Interviewer: How does a small helical protein grip a surface made largely of acidic side chains, glutamines and backbone, all of which are at home in water? That is the problem at this site on the ribonuclease VapC from Acidobacteriota.

The target sequence is: MMPGFVIDASATLPWQFEDEATPWTEALLDRVQGGEEVRVPAHWPLEVANTLLMARRRGRVTADQVSEFIDDLAALPIRIEPPSNPAEWPTILTLAEKHRLTAYDAAYLALVQRTGLPLATLDGDLRKAAQAESAPLVEEA

The starting minibinder is: SEEERLERQIEEAHERLRALMRQQYPVRDEIVDLDAQIDANSSGVDRAELEAQLAAAKAVYRELRAQHKATLQRLWDLMAQLKAVQ

This is the structural model for those sequences.
Amino acid sequence: MMPGFVIDASATLPWQFEDEATPWTEALLDRVQGGEEVRVPAHWPLEVANTLLMARRRGRVTADQVSEFIDDLAALPIRIEPPSNPAEWPTILTLAEKHRLTAYDAAYLALVQRTGLPLATLDGDLRKAAQAESAPLVEEA
Amino acid sequence: SEEERLERQIEEAHERLRALMRQQYPVRDEIVDLDAQIDANSSGVDRAELEAQLAAAKAVYRELRAQHKATLQRLWDLMAQLKAVQ
């Protein structure tokens, strides 16, 4: 079984949208399809769903295309972590305060620290926070 | 070896999936554009032509999706074969 990674919505959505797609985001999809363990926090599905909803409202995607993308993601071996319990909150809140992140973004960083898996993100603030914590990142080719 | 052959076929399946995805992008965009034009209630002579174009684009898309799903299934079958050899 190959090493895996943590992915956020910013690195996932380019799989739907050509203007956001790069060789790096295509390689991430190859790795997931090739059986690498991919982990996401419990809120990731709603982050993806909300972005697709906004894109639908802006006319970037049809309702059928949204449903199809969700089905495609559901067929991938992406492990959705259980919801955080209160024991995890001090770590998440400490990271969020230190790096001026939302609790949602800090949860990604906490997952990276707990698993040792590198973070795949296009979010600049989250990348900066990961670098400051010496947390591993999936580097662009 | 059989392992090396399977690894090559897996790489070829990945390349095929990337190519199919690149073909799907413009067709998805075309469908979005045609839907928007029809929703704007383009009146008169243009609507029937737009609907014909939409149907044609959806037919092309359906074929690309079928090839995509078949290729993804083939990739997973190859991966299972590789695991059995290892």

Designer: It has to replace that water with well-placed partners, here presented by two helices. Every structure and effect we discuss is computed, and none comes from a binding measurement.

Interviewer: Each variant is compared with the parent, the best design up to that point. What happens with His14Arg + Val32His + Met79Thr?

Designer: Predicted binding is greatly reduced. In the parent, His14 rests against the target's Asp30, Val32 against its Arg60 and Val61, and Met79 against its Gly34. The variant has no reliable placement. A bulkier, polar histidine may fit poorly in the valine's spot, but the swaps cannot be separated.

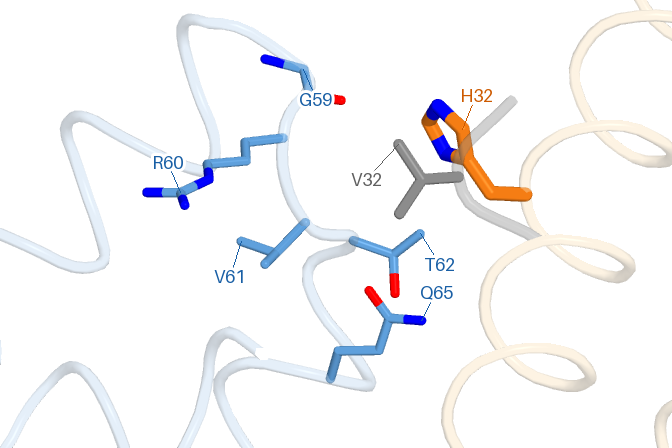
Val32His near target Gly59, Arg60, Val61, Thr62 and Gln65, with the old side chain gray, the new one orange and target residues blue. The close-ups each come from a single predicted structure, whose polar contacts are dashed; the description keeps to bonds found in a majority of the models.

Interviewer: And Tyr61Asn, on the second helix?

Designer: That is computed to be favorable, and it becomes the parent. Tyrosine lies against the target's Glu68 and hydrogen-bonds to it. Asparagine keeps the bond without the ring. Perhaps a compact donor serves that carboxylate while shielding it less from water.

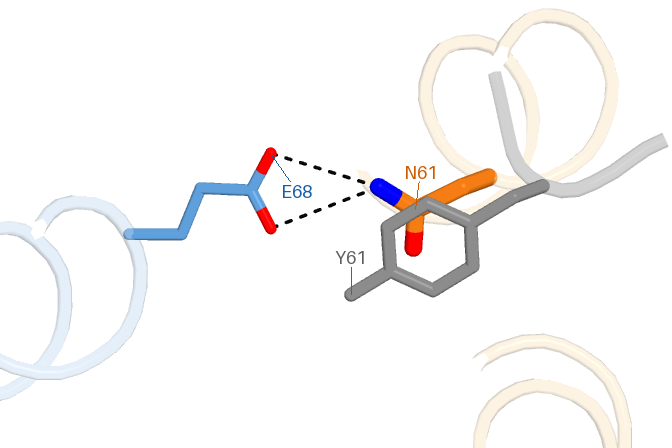
Tyr61Asn beside target Glu68.

Interviewer: What about Ile31Phe + Asp35Leu + Lys69Glu?

Designer: The combination is expected to hurt badly, leaving the binding position uncertain, so we keep the parent. There, Ile31 grazes the target's Thr62 and Gln65, Asp35 lies against Thr62, and Lys69 has no consistent partner. Larger hydrophobic groups might crowd that polar edge, or the new glutamate might be repelled by the acidic surface.

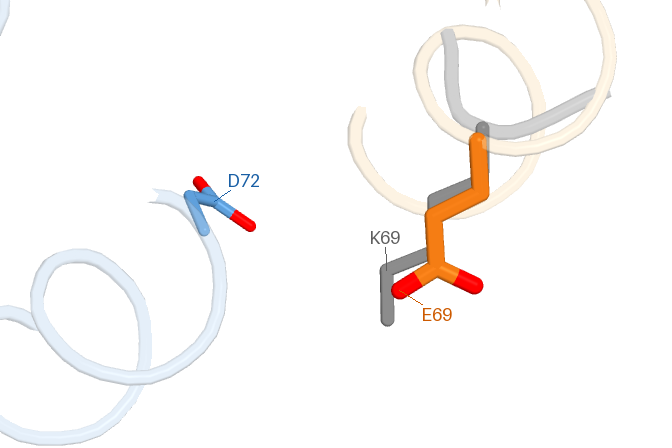
Lys69Glu and target Asp72, with the variant overlaid on the parent's pose.

Interviewer: How does Tyr25Val + Arg28Asn fare?

Designer: It is predicted to impair binding severely. Both sit on the first helix, where Tyr25 covers the target's Phe17, Glu18 and Ala21. Arg28 hydrogen-bonds to the backbone of target Gln16, while its own backbone bonds to Gln65. The shorter replacements probably cannot reach as far, and no dependable complex emerges.

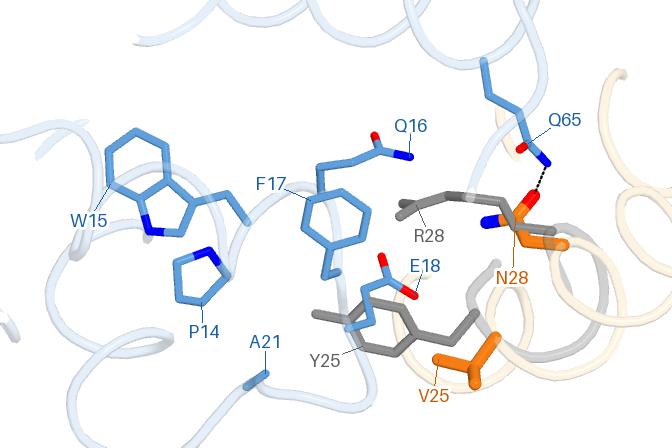
Tyr25Val + Arg28Asn with target Pro14 through Glu18, Ala21 and Gln65.

Interviewer: Take Met21Leu + Met79Gln.

Designer: Predicted binding is improved, and both swaps are carried forward. Met21 nestles against the target's Trp15 and Leu29, whereas leucine only brushes them and Glu26. Gln79 keeps methionine's contact with target Gly34 and adds a hydrogen bond to its backbone. Elsewhere, Tyr25 gains contact with target Gln16, and Arg28 stops leaning on Gln65. The new bond is a plausible cause, since glycine leaves its backbone accessible, but neither swap is tested alone.

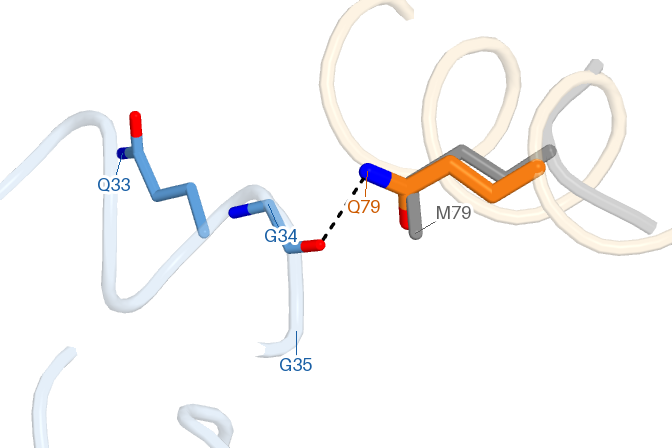
Met79Gln beside target Gln33, Gly34 and Gly35.

Interviewer: What does Arg18Glu + Pro26Lys + Ile31Val do?

Designer: It is computed to be strongly unfavorable, with no convincing docked arrangement. The parent's Arg18 forms a salt bridge with target Asp30, so glutamate would turn attraction into repulsion. That is my main suspect, because Pro26 only skims the target's Glu18, and Ile31 its Thr62 and Gln65.

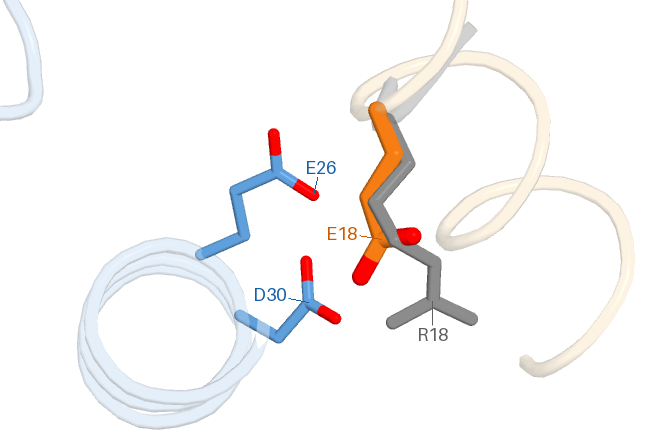
Arg18Glu with target Glu26 and Asp30, the variant superimposed on the parent's pose.

Interviewer: And Tyr25Ile + Arg28His?

Designer: Predicted binding falls sharply, and the binder's position is unresolved. In this parent, Tyr25 hydrogen-bonds to the backbone of target Pro14, and Arg28 to the backbones of Trp15 and Gln16. Isoleucine has no hydroxyl to offer, while histidine is shorter than arginine and usually uncharged. Modest size and a polar ring seem not to be enough for this pair of positions.

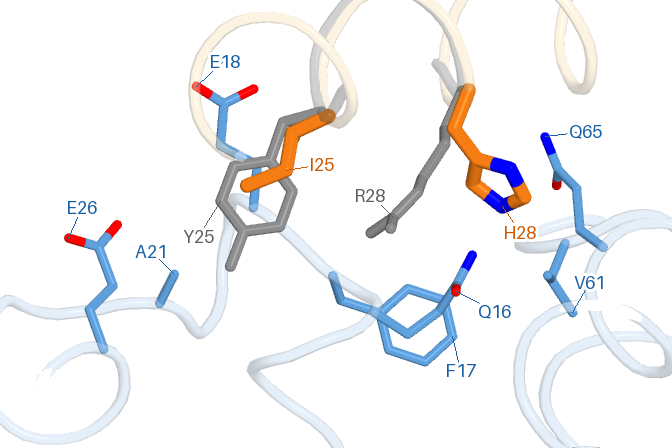
Tyr25Ile + Arg28His overlaid on the parent's pose, with target Gln16, Phe17, Glu18, Ala21, Glu26, Val61 and Gln65.

Interviewer: What comes of Arg28Gln + Val32Gln + Gln79Gly?

Designer: Those are expected to hurt a great deal, although the complex still takes shape. Gln32 trades valine's snug contact for hydrogen bonds to the target's Arg60 backbone and Gln65. Gln28 stays with Gln65 but loses the backbones of Trp15 and Gln16, and Gly79 lets go of Gly34. Tyr25 also loses its bond to target Pro14, and Arg18 sits less closely against Asp30. New hydrogen bonds apparently do not repay such widespread loosening.

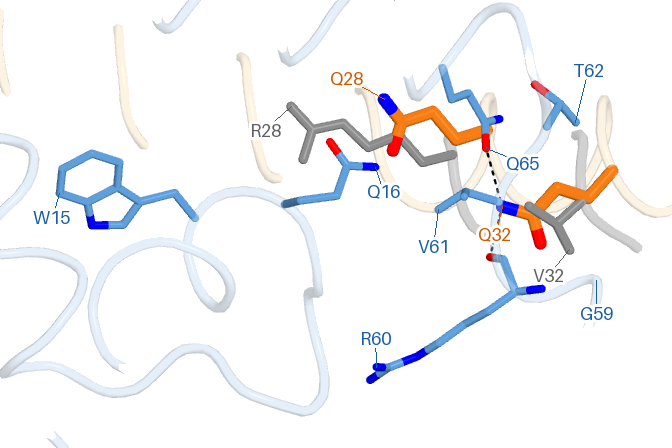
Val32Gln + Arg28Gln with target Trp15, Gln16, Gly59 through Thr62, and Gln65.

Interviewer: How about Arg28Trp + Trp76His?

Designer: The pair is computed to be highly unfavorable, and no trustworthy pose remains. Tryptophan's rigid ring is unlikely to reproduce arginine's fan of hydrogen-bond donors. Meanwhile, the parent's Trp76 bonds to the backbone of target Gln33, which the smaller histidine may not reach. Either could be responsible.

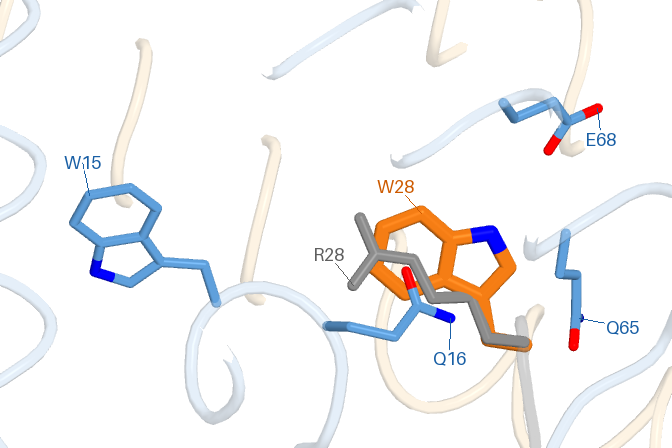
Arg28Trp laid onto the parent's pose, with target Trp15, Gln16, Gln65 and Glu68.

Interviewer: What about Asp35Ser alone?

Designer: Predicted binding is essentially unchanged, so the parent stays. Aspartate rests against target Thr62, while serine hardly reaches it. That contact appears to contribute little.

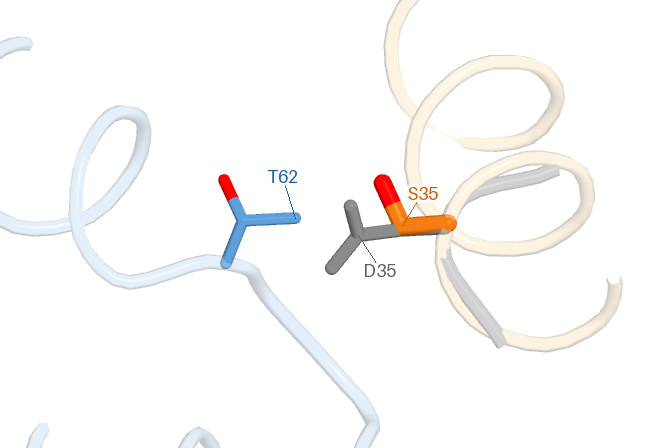
Asp35Ser beside target Thr62.

Interviewer: And Asp29Arg + Asn41Ser?

Designer: They are expected to make little difference and are not kept. Asp29 sits near the like-charged target Glu18. Arginine removes that pairing but makes only glancing contact, with no salt bridge. Position 41, in the binder's loop, has no steady partner either way. The repulsion may simply be weak, perhaps screened by water.

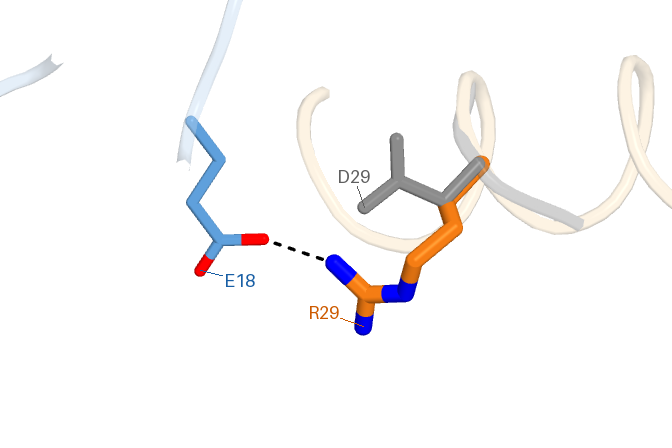
Asp29Arg beside target Glu18.

Interviewer: What is the result of Arg28Asn + Lys58Gly + Gln79Gly?

Designer: Predicted binding is much reduced, and the placement becomes unreliable. The swaps remove the side chains that bond to the target's Trp15, Gln16 and Gly34 backbones, along with Lys58's faint touch on Asp64. Glycines may also destabilize the second helix, so several causes are possible.

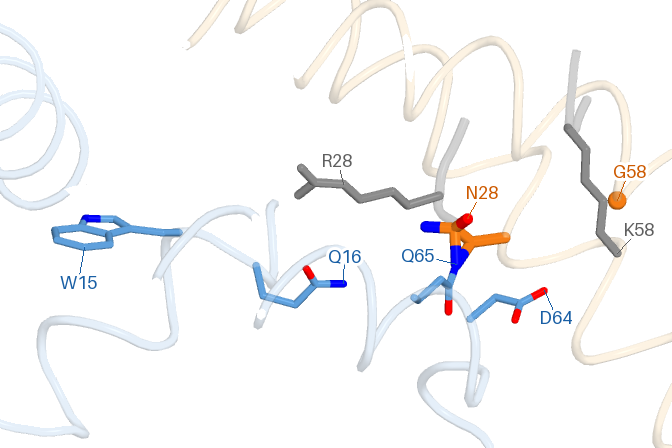
Arg28Asn + Lys58Gly with target Trp15, Gln16, Asp64 and Gln65.

Interviewer: Consider Asn61Val + Leu75Ser.

Designer: That is predicted to impair binding, though not drastically. Valine cannot keep asparagine's hydrogen bond to target Glu68, and serine gives up most of leucine's contact with Gln33. Lys58 gains a salt bridge to target Asp64 and Arg65 a bond to the Glu68 backbone, but Tyr25 loses its hold on Pro14, Gln16 and Phe17. Changes on one helix seem able to unseat the other.

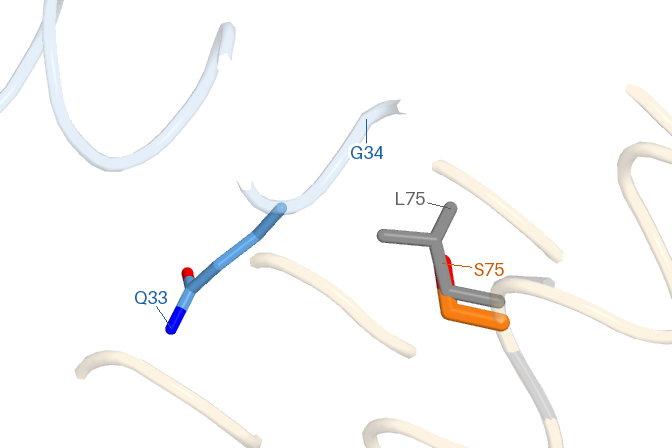
Leu75Ser beside target Gln33 and Gly34.

Interviewer: And Tyr25Ser + Gln79Glu?

Designer: They are expected to hurt substantially, with no well-defined complex. Serine has a hydroxyl but lacks the ring that carries it toward target Pro14 and covers the neighboring stretch. Glutamate matches glutamine's shape, yet cannot donate a hydrogen bond to the carbonyl of target Gly34. Both losses could matter.

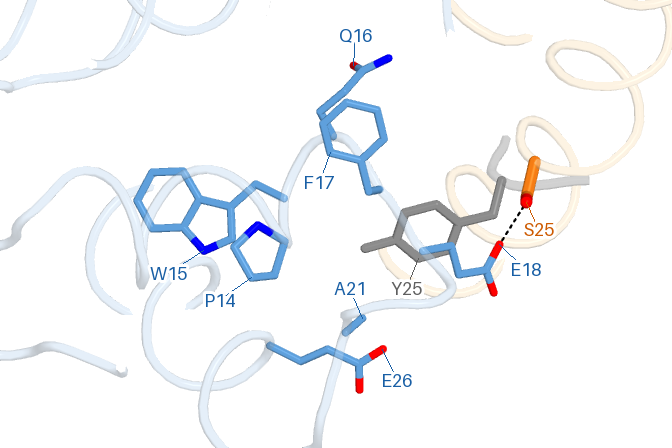
Tyr25Ser with target Pro14 through Glu18, Ala21 and Glu26.

Interviewer: What happens with Pro26Ala + Asp35Ser + His68Asn?

Designer: Predicted binding is improved, making this the new parent. Ala26 and Asn68 drop their predecessors' faint contacts with target Glu18 and Gln33, respectively, and Ser35 only brushes Thr62. The gains lie elsewhere: Leu21 settles against target Leu29, Tyr25 against Trp15, and Arg28 against Gln65. Replacing a proline within the helix may let those side chains seat better. That remains an inference, although Asp35Ser does little alone.

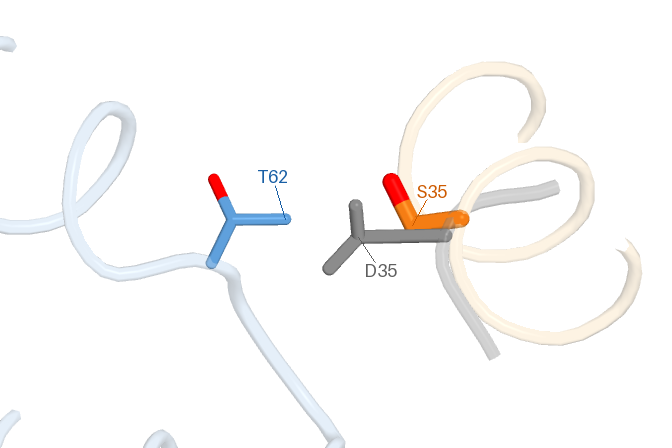
Asp35Ser beside target Thr62.

Interviewer: What does Arg28Gln do by itself?

Designer: It is computed to be unfavorable, and the parent stands. Glutamine keeps the contacts with target Gln65 and hydrogen-bonds to Gln16, but loses arginine's bonds to the Trp15 and Gln16 backbones. This isolates a contribution from arginine, probably through its reach and charged donor group.

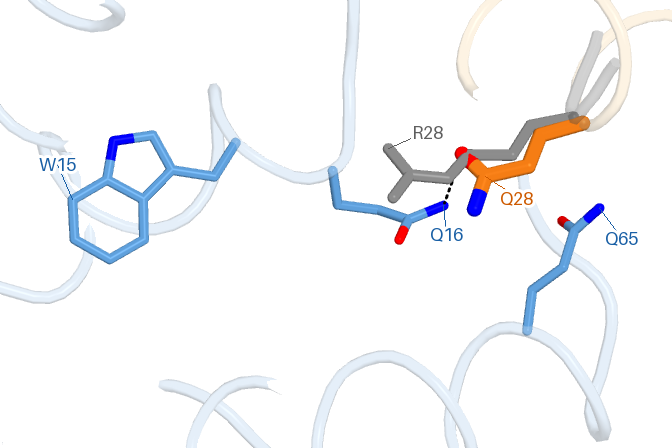
Arg28Gln with target Trp15, Gln16 and Gln65.

Interviewer: Which design comes out best overall?

Designer: The one carrying Met21Leu + Pro26Ala + Asp35Ser + Tyr61Asn + His68Asn + Met79Gln. Its predicted binding is greatly improved over the start, and its interface is modelled with confidence.

Its sequence is: SEEERLERQIEEAHERLRALLRQQYAVRDEIVDLSAQIDANSSGVDRAELEAQLAAAKAVNRELRAQNKATLQRLWDLQAQLKAVQ

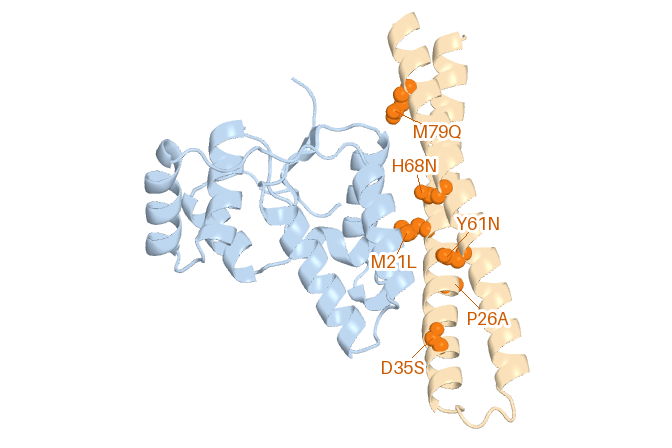
The final complex, with the target pale blue, the binder pale orange and side chains that differ from the start as orange spheres.

Interviewer: So what does this target want from a binder?

Designer: The predictions favor long side chains that reach its exposed backbone: Arg28 for target Trp15 and Gln16, and Tyr25 for Pro14, with its ring covering the adjoining residues. On the second helix, Trp76 and Gln79 similarly engage target Gln33 and Gly34.

Around these, the favored design sets Arg18, Arg22 and Arg65 opposite target Asp30, Glu26 and Asp72, and a compact donor, Asn61, opposite Glu68. Aliphatic side chains fill in, with Leu21 against target Leu29, Val32 against Arg60 and Val61, and Leu17, Leu72 and Leu75 around Gln33.

The predictions argue against replacing Arg28 and, with less certainty because those swaps come in groups, against shrinking Tyr25, putting larger polar groups at 32, adding acids facing the target, or placing glycine or proline within the helices. Binder positions 29 and 35 look more forgiving.